# Fitting a minibinder to bacterial methionine synthase I

How does a small protein grip a surface that is part backbone and part grease? This site on bacterial methionine synthase I offers strands with hydrogen-bonding groups to satisfy, nonpolar side chains to cover, and scattered charges to accommodate. Every structure and binding effect we discuss is a computed prediction, not a measurement.

Here is the target: MSNPLIDLLAEKGTLLADGATGTNLFNMGLMSGDAPEMWNTDEPQNIIKLYKGAVESGSDIFLTNSFGANASRLKLHGAEKRAHELSRVSAELAREVADQAGRKVIVAGSVGPTGEIMEPVGPLTHALAVEMFHETADGLKAGGADVGWLETISAPEEYRAAAERVQTCRP

And here is the 74-residue starting binder: NFYFIKDDSSPPDDDDDDEDERRARKLFNQVKDIADELAEKGEIDLDDFPFVFNAPVRLGDSVFYRVIVIFIFR

Predicted structure:
């Protein structure tokens, strides 16, 4: 029944959510073409700094560094098998920062698009898309995200695939 | 790059709708229709999707609309 985001919204009436991940990472040295999600394991101190910045700015909700942590996006960097790991670690770091904030702060697990065009027009099958969204969502749950935050969907077919699998985070 | 999540409504500015806002509203409605379909088929529980927003995002003088879906892990 209860969820920390719902409870906090009822308490405060208005919540501030921070979504400025990309700009902040470039300021920390992320190069054009890098996979920001790889920093979850390779440069975790930078990701922790990103999250602390959101808390220090007064955000009630901040997004994990997991927007592109799916097999399709990670394949561009040879990391397609690391989607669950990178999603989980992104949330683990965020949970640690949020728990030490000294106030209620919501960890929103960021889920972005696959970047591929779905069948019948494109090569991405519905079944594969469902599997990829499940992998990201399951990792975010395992890492301690309070909610999932799906954005930048441009096609309803992609939402359908995401929605069918995010609920299966039940054991 | 901040979002505000509120429980109140604002007066609509529908007389001045631009094409971006209309595209976002169409997508929002499609998302809602798909959620209803999946729930009717027993494939999802709507209580796990408490919020769907057609959110204005202001960047300088420009306003862009994004559809955001918040879901609860179970």
């Amino acid at each position: 029944m209860s969820n920390p985001l719902i409870d906090l919204l009822a308490e405060k009436g208005t919540l501030l959510a921070d979504g400025a991940t990309g700009t902040n990472l470039f300021n920390m040295g992320l190069m054009s073409g890098d996979a920001p999600e790889m920093w979850n394991t390779d440069e975790p101190q930078n990701i922790i700094k990103l999250y602390k910045g959101a808390v220090e700015s007064g955000s009630d909700i901040f997004l994990t560094n997991s927007f592109g942590a799916n097999a399709s996006r990670l394949k561009l960097h040879g990391a397609e098998k690391r989607a669950h790991e990178l999603s989980r670690v992104s949330a683990e770091l965020a949970r640690e920062v949020a728990d030490q904030a000294g106030r209620k702060v919501i960890v929103a697990g960021s889920v972005g698009p696959t970047g591929e065009i779905m069948e019948p027009v494109g090569p991405l099958t519905h079944a594969l898309a469902v599997e990829m969204f499940h992998e990201t969502a399951d990792g975010l749950k395992a890492g301690g995200a309070d909610v999932g935050w799906l954005e930048t969907i441009s096609a309803p077919e992609e939402y359908r695939a995401a929605a069918e699998r995010v609920q299966t985070c039940r054991p | 790059n901040f979002y505000f999540i509120k429980d109140d409504s604002s007066p609509p500015d529908d007389d001045d709708d631009d094409e971006d806002e209309r595209r976002a509203r169409k997508l929002f409605n499609q998302v809602k229709d798909i959620a209803d379909e999946l729930a009717e088929k027993g494939e999802i529980d709507l209580d796990d999707f408490p919020f769907v927003f057609n959110a204005p995002v202001r960047l300088g003088d420009s306003v862009f609309y994004r559809v955001i879906v918040i879901f609860i892990f179970r």

Each candidate carries mutations to the template, meaning the best binder so far. We begin with the starting binder in that role.

## 1. Positions 1, 71 and 72

We combine p.Asn1Phe, p.Phe71Gly and p.Ile72Leu, and the predicted effect is negative. Glycine keeps the backbone hydrogen bond to target Gly148 but gives up the ring's packing against Val111, Gly148 and Val166. Binder Phe1 packs on target Gly19 instead of Ala20, and binder Leu72 additionally reaches target Ile6. The missing ring is a plausible cause, though it is not isolated here.

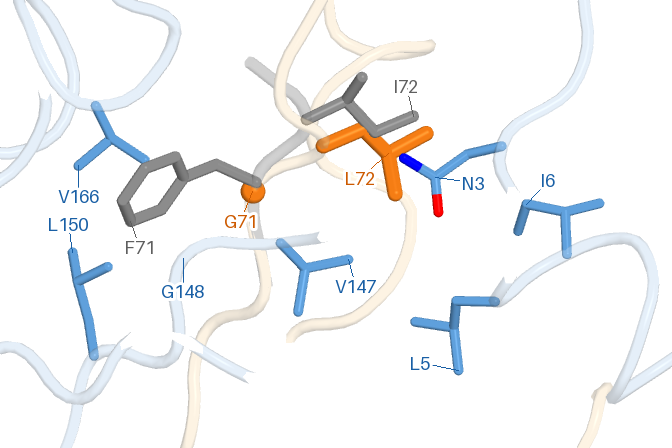
Binder p.Phe71Gly and p.Ile72Leu near target Asn3, Ile6, Gly148 and Val166, with old side chains gray, new ones orange and target residues blue. In every panel, a dashed line is a polar contact in that particular model; the description keeps to bonds found in a majority of the models.

## 2. Positions 71, 73 and 74

With p.Phe71Ser, p.Phe73Pro and p.Arg74Met, the binder is far less likely to bind, by the model. No reliable pose emerges, so we have no new contacts to inspect. Two aromatic rings disappear together, including Phe73, which lies against target Ala137, Leu140, Lys141 and Ala145 through Gly148. Losing so much nonpolar surface could explain the result.

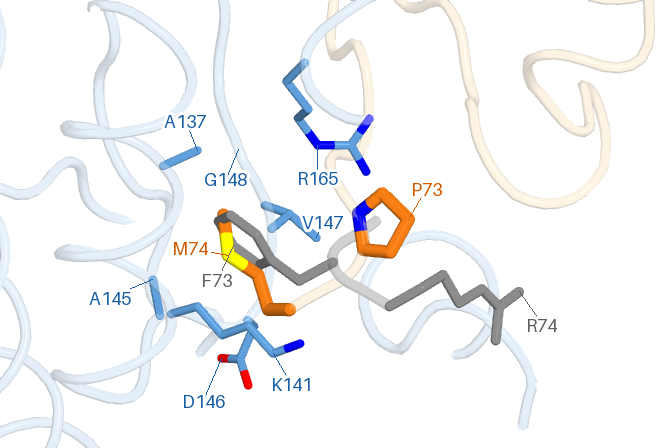
Binder p.Phe73Pro and p.Arg74Met near target Ala137, Lys141 and Val147.

## 3. Position 71

On its own, p.Phe71Pro has a negative predicted effect. Proline retains a backbone bond with target Gly148 and touches Leu150, but no longer reaches Val111 or Val166. Its small ring probably cannot fill phenylalanine's space, and it is awkward in a strand.

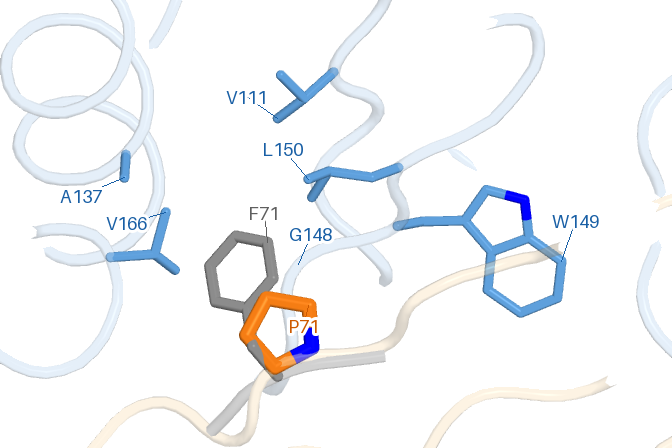
Binder p.Phe71Pro among target Val111, Gly148, Leu150 and Val166.

## 4. Positions 3, 69 and 74

Next come p.Tyr3Met, p.Val69Ser and p.Arg74Trp, and the predicted effect is strongly negative. The model cannot place this binder with confidence. In the template, Tyr3 rests on target Ala17 and Trp149, Val69 on Leu150 and Tyr159, and Arg74 hydrogen-bonds with Lys141. Polar serine seems ill suited to a greasy patch, but any of the three could contribute.

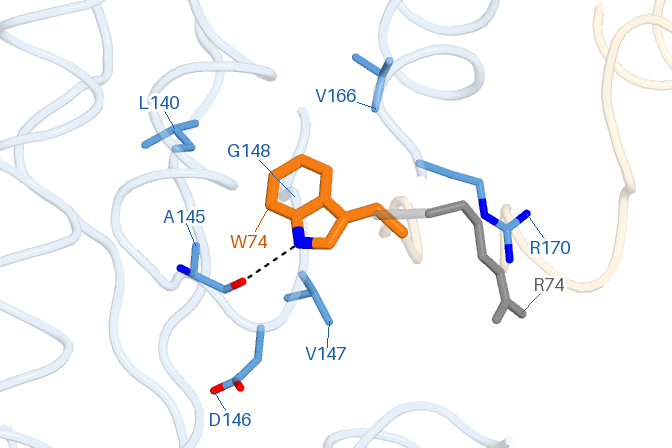
Binder p.Arg74Trp near target Leu140, Asp146 and Arg170.

## 5. Position 73

The mutation p.Phe73Glu leaves the binder less likely to bind, by the model. In this terminal loop, glutamate gains a salt bridge to target Arg165, but keeps only Lys141 from the ring's broad footprint. One ion pair apparently cannot repay that lost packing.

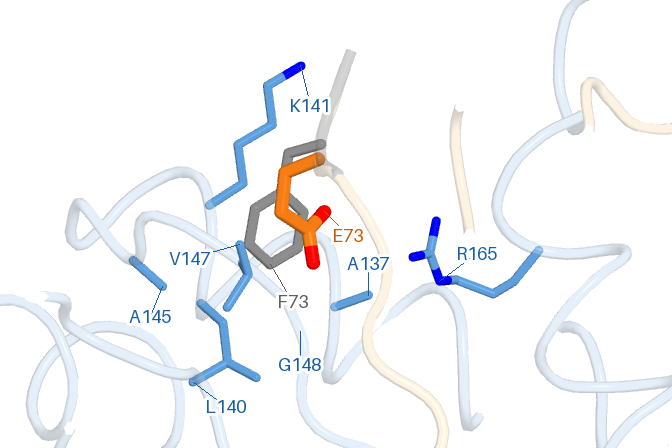
Binder p.Phe73Glu among target Ala137, Lys141, Val147 and Arg165.

## 6. Position 69

For p.Val69Phe, the predicted effect is negative. This strand position still hydrogen-bonds to the backbone of target Leu150 and packs against Leu150 and Tyr159, while binder Arg74 loses touch with target Arg170. The contacts explain little. Perhaps the ring crowds a space that suits compact, strand-favoring valine.

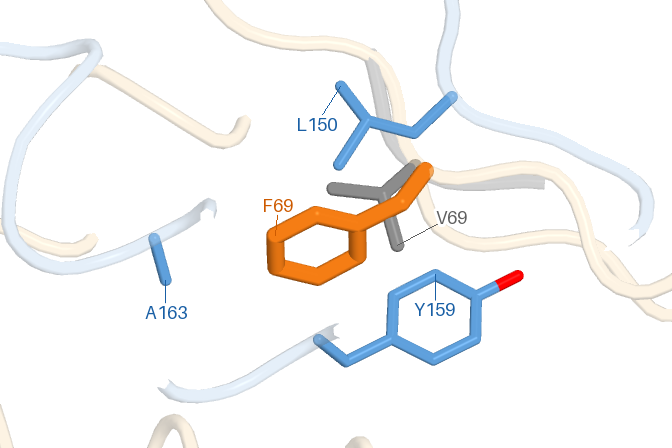
Binder p.Val69Phe beside target Leu150, Tyr159 and Ala163.

## 7. Position 66

Now take p.Arg66Asp: the binder is more likely to bind, by the model. Notice the trade on this strand. A salt bridge with target Glu151 becomes a like-charge encounter, but aspartate packs against target Thr152 and forms hydrogen bonds with it, including to its backbone. Binder Phe53 also gains target Trp149. Close hydrogen bonding by a short side chain may be worth more than a flexible ion pair. This candidate becomes the template.

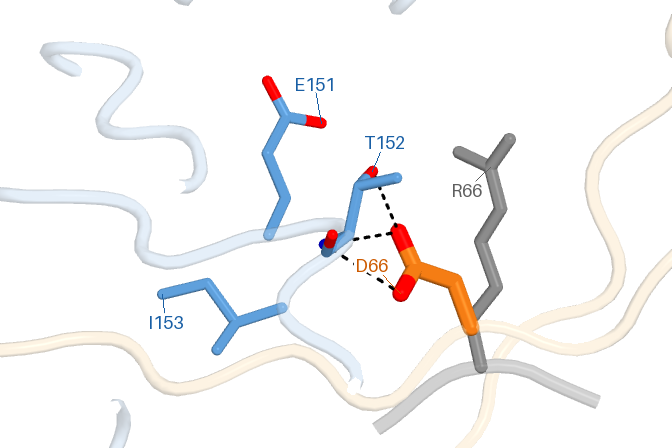
Binder p.Arg66Asp beside target Glu151, Thr152 and Ile153.

## 8. Position 71

We try p.Phe71Ile, and the model makes binding less likely. In this template the ring touches target Val111, Ala137, Gly148 and Leu150. Isoleucine keeps the backbone bond to Gly148 but packs only on Leu150. Being hydrophobic seems insufficient without the ring's reach.

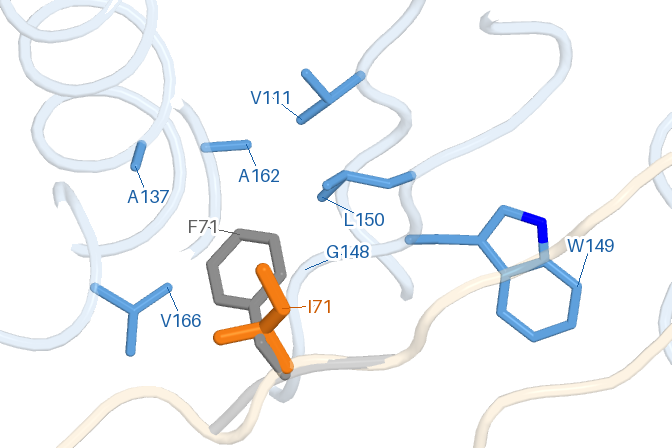
Binder p.Phe71Ile among target Val111, Ala137, Gly148 and Leu150.

## 9. Position 49

With p.Phe49Tyr, the predicted effect is essentially neutral. The loop residue still rests on target Ala163 and adds a hydrogen bond to its backbone. That bond may merely replace one with water. The template keeps phenylalanine.

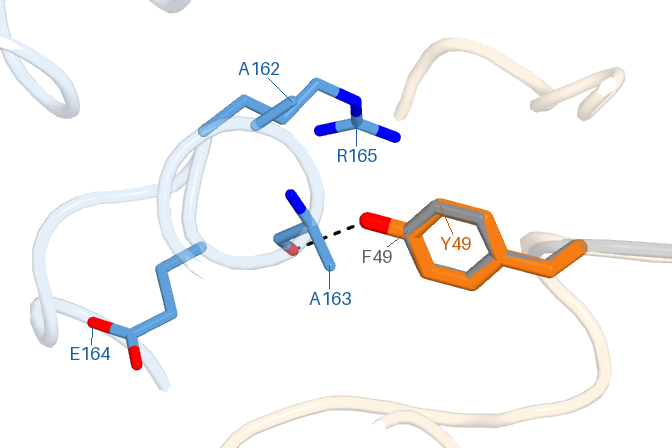
Binder p.Phe49Tyr near target Ala163 and Glu164.

## 10. Positions 3, 34 and 43

Together, p.Tyr3Leu, p.Ile34Arg and p.Glu43Arg make binding far less likely, by the model. Yet two salt bridges appear: binder Arg34 with target Glu157, and binder Arg43 with target Glu164. Against that, the helical Arg34 sits near positively charged target Arg160, and binder Leu3 loses the backbone bond to target Ala17, only grazing Leu15. Either cost might outweigh the new pairs.

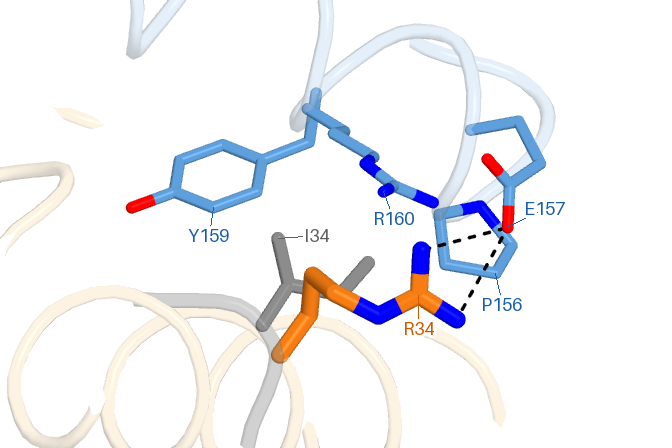
Binder p.Ile34Arg among target Pro156, Glu157, Tyr159 and Arg160.

## 11. Positions 7, 34 and 53

The predicted effect of p.Asp7Arg, p.Ile34Val and p.Phe53Ile is positive. Position 7 has no lasting target contact before or after, and position 53 lets go of target Trp149. Valine at 34 trades target Pro156 for Tyr159 while keeping Arg160. Binder Leu27 gains target Ile153 and Ala155, and binder Ala35 gains Tyr159.

A better-seated helix is a tempting explanation, but candidate 10 shows those same Leu27 and Ala35 gains. We cannot credit any one mutation. All three join Asp66 in the template.

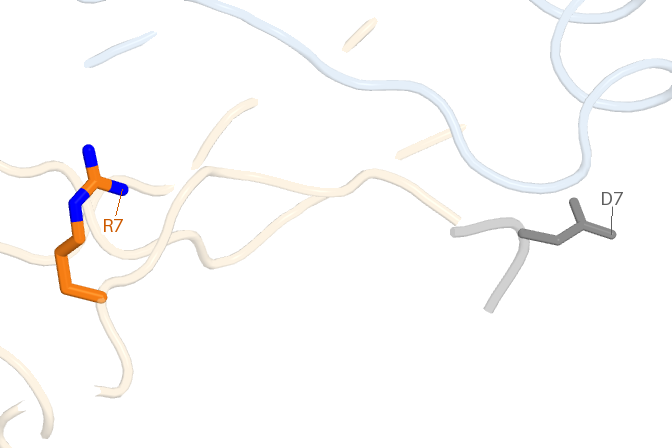
Binder p.Asp7Arg, with the old binder laid onto the new pose and no target residue near enough to draw.

## 12. Position 71

On this template, p.Phe71Ile has a strongly negative predicted effect. Isoleucine keeps target Gly148 and Val166 and adds Gln167, but abandons Val111, Ala137 and Leu150. Far along the chain, binder Asn1 and Tyr3 lose backbone bonds to target Leu15. The ring may therefore help position more than its immediate neighbors.

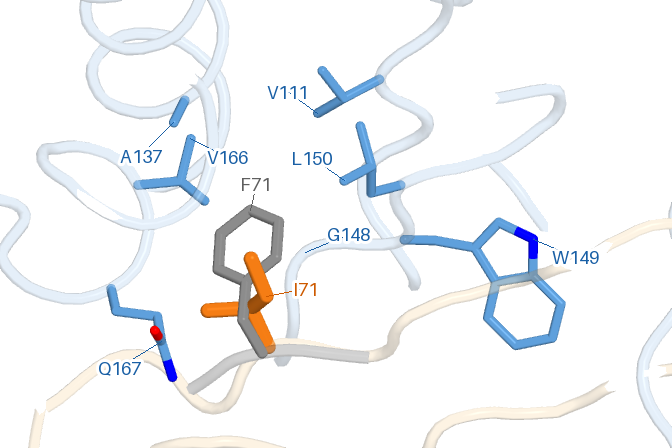
Binder p.Phe71Ile among target Val111, Ala137, Leu150, Val166 and Gln167.

## 13. Positions 44, 68 and 71

A binder carrying p.Ile44Val, p.Ile68Phe and p.Phe71Asn is much less likely to bind, by the model. The pose shifts. Binder Val44 only brushes target Ala163 and Gln167, while Phe68 keeps target Trp149 and adds Glu151. Binder Asn71 retains its backbone bond but packs only against target Val166. A small polar group in this nonpolar pocket is a likely contributor, consistent with the single mutations there.

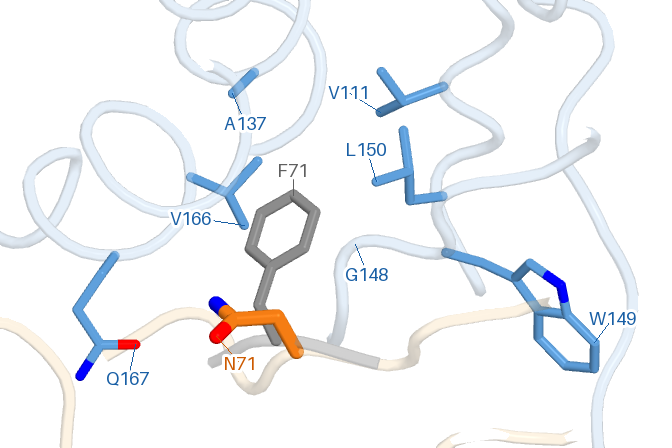
Binder p.Phe71Asn among target Val111, Gly148, Leu150 and Val166.

## 14. Positions 4, 15 and 43

For p.Phe4Pro, p.Asp15Glu and p.Glu43Tyr, the predicted effect is negative. Binder Phe4 packs against target Ala17 and Trp149, whereas proline just skims Thr14 through Leu16. Position 15 stays out of steady contact, and binder Tyr43 gains a backbone bond to target Cys169. The pose moves, with binder Asn1 leaving target Gly13 and Leu15 for Gly19. Losing the ring may unseat the N-terminus.

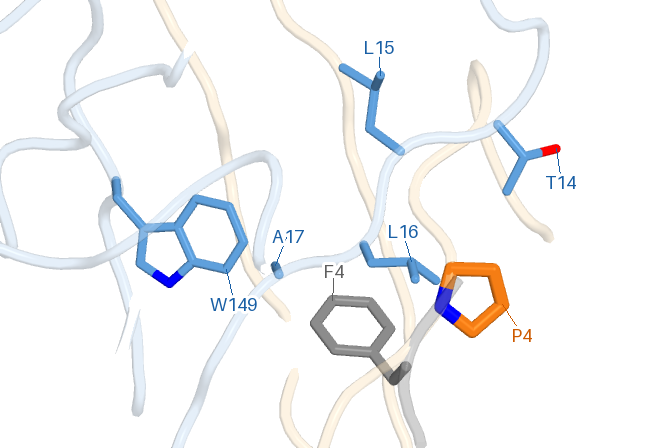
Binder p.Phe4Pro near target Thr14, Leu15, Leu16, Ala17 and Trp149.

## 15. Positions 4, 59 and 72

With p.Phe4Leu, p.Leu59Phe and p.Ile72Val, binding becomes far less likely, by the model. Binder Leu4 touches target Thr14 instead of Ala17 and Trp149, and the pose shifts again. Position 59 has no persistent target contact, and position 72 keeps target Asn3. Suspicion falls on the loss of Phe4, although it is never mutated alone.

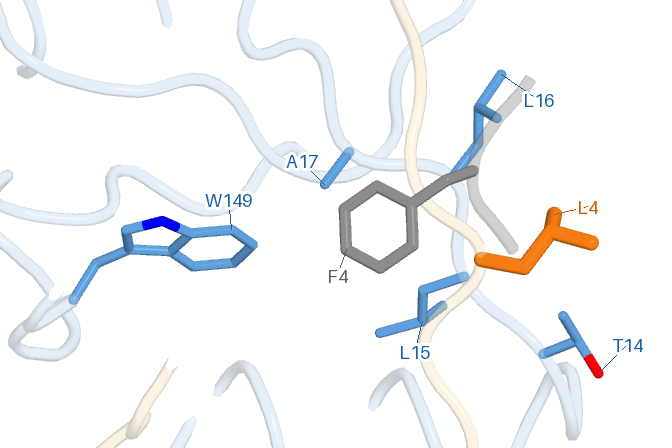
Binder p.Phe4Leu near target Thr14, Ala17 and Trp149.

## What the target asks of a binder

The best design is candidate 11, carrying p.Asp7Arg, p.Ile34Val, p.Phe53Ile and p.Arg66Asp. By the model, it is far more likely to bind than the starting binder, and its interface is predicted with confidence.

Its sequence is: NFYFIKRDSSPPDDDDDDEDERRARKLFNQVKDVADELAEKGEIDLDDFPFVINAPVRLGDSVFYDVIVIFIFR

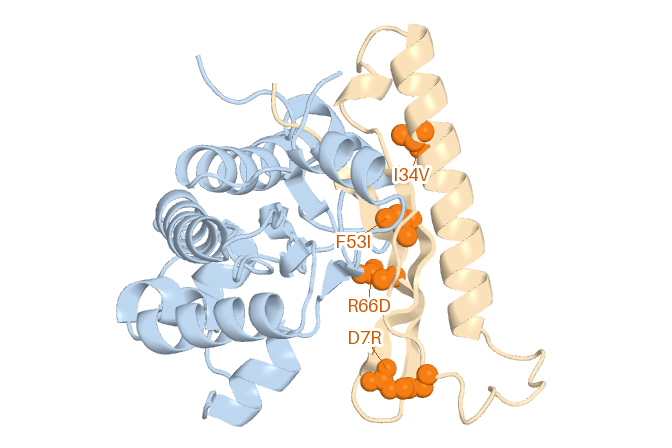
The whole final complex, with the target pale blue, the binder pale orange and side chains that differ from the start as orange spheres.

The predictions favor backbone pairing supported by well-fitted side chains. Binder Asn1 and Tyr3 pair with target Leu15, Tyr3 also with Ala17, and binder Val69 and Phe71 with target Leu150 and Gly148.

They favor phenylalanine at binder position 71, reaching target Val111, Ala137 and Leu150, and at 73, spanning Ala137, Lys141 and Val147. Position 69 prefers compact valine to a ring, and 66 prefers aspartate, hydrogen-bonded to target Thr152. More tentatively, they favor an aromatic at 4 against target Trp149 and a small nonpolar residue at 34 against target Tyr159 and Arg160.

What the predictions discourage is shrinking those rings, enlarging position 69, or accepting a salt bridge at the expense of nonpolar packing or backbone pairing.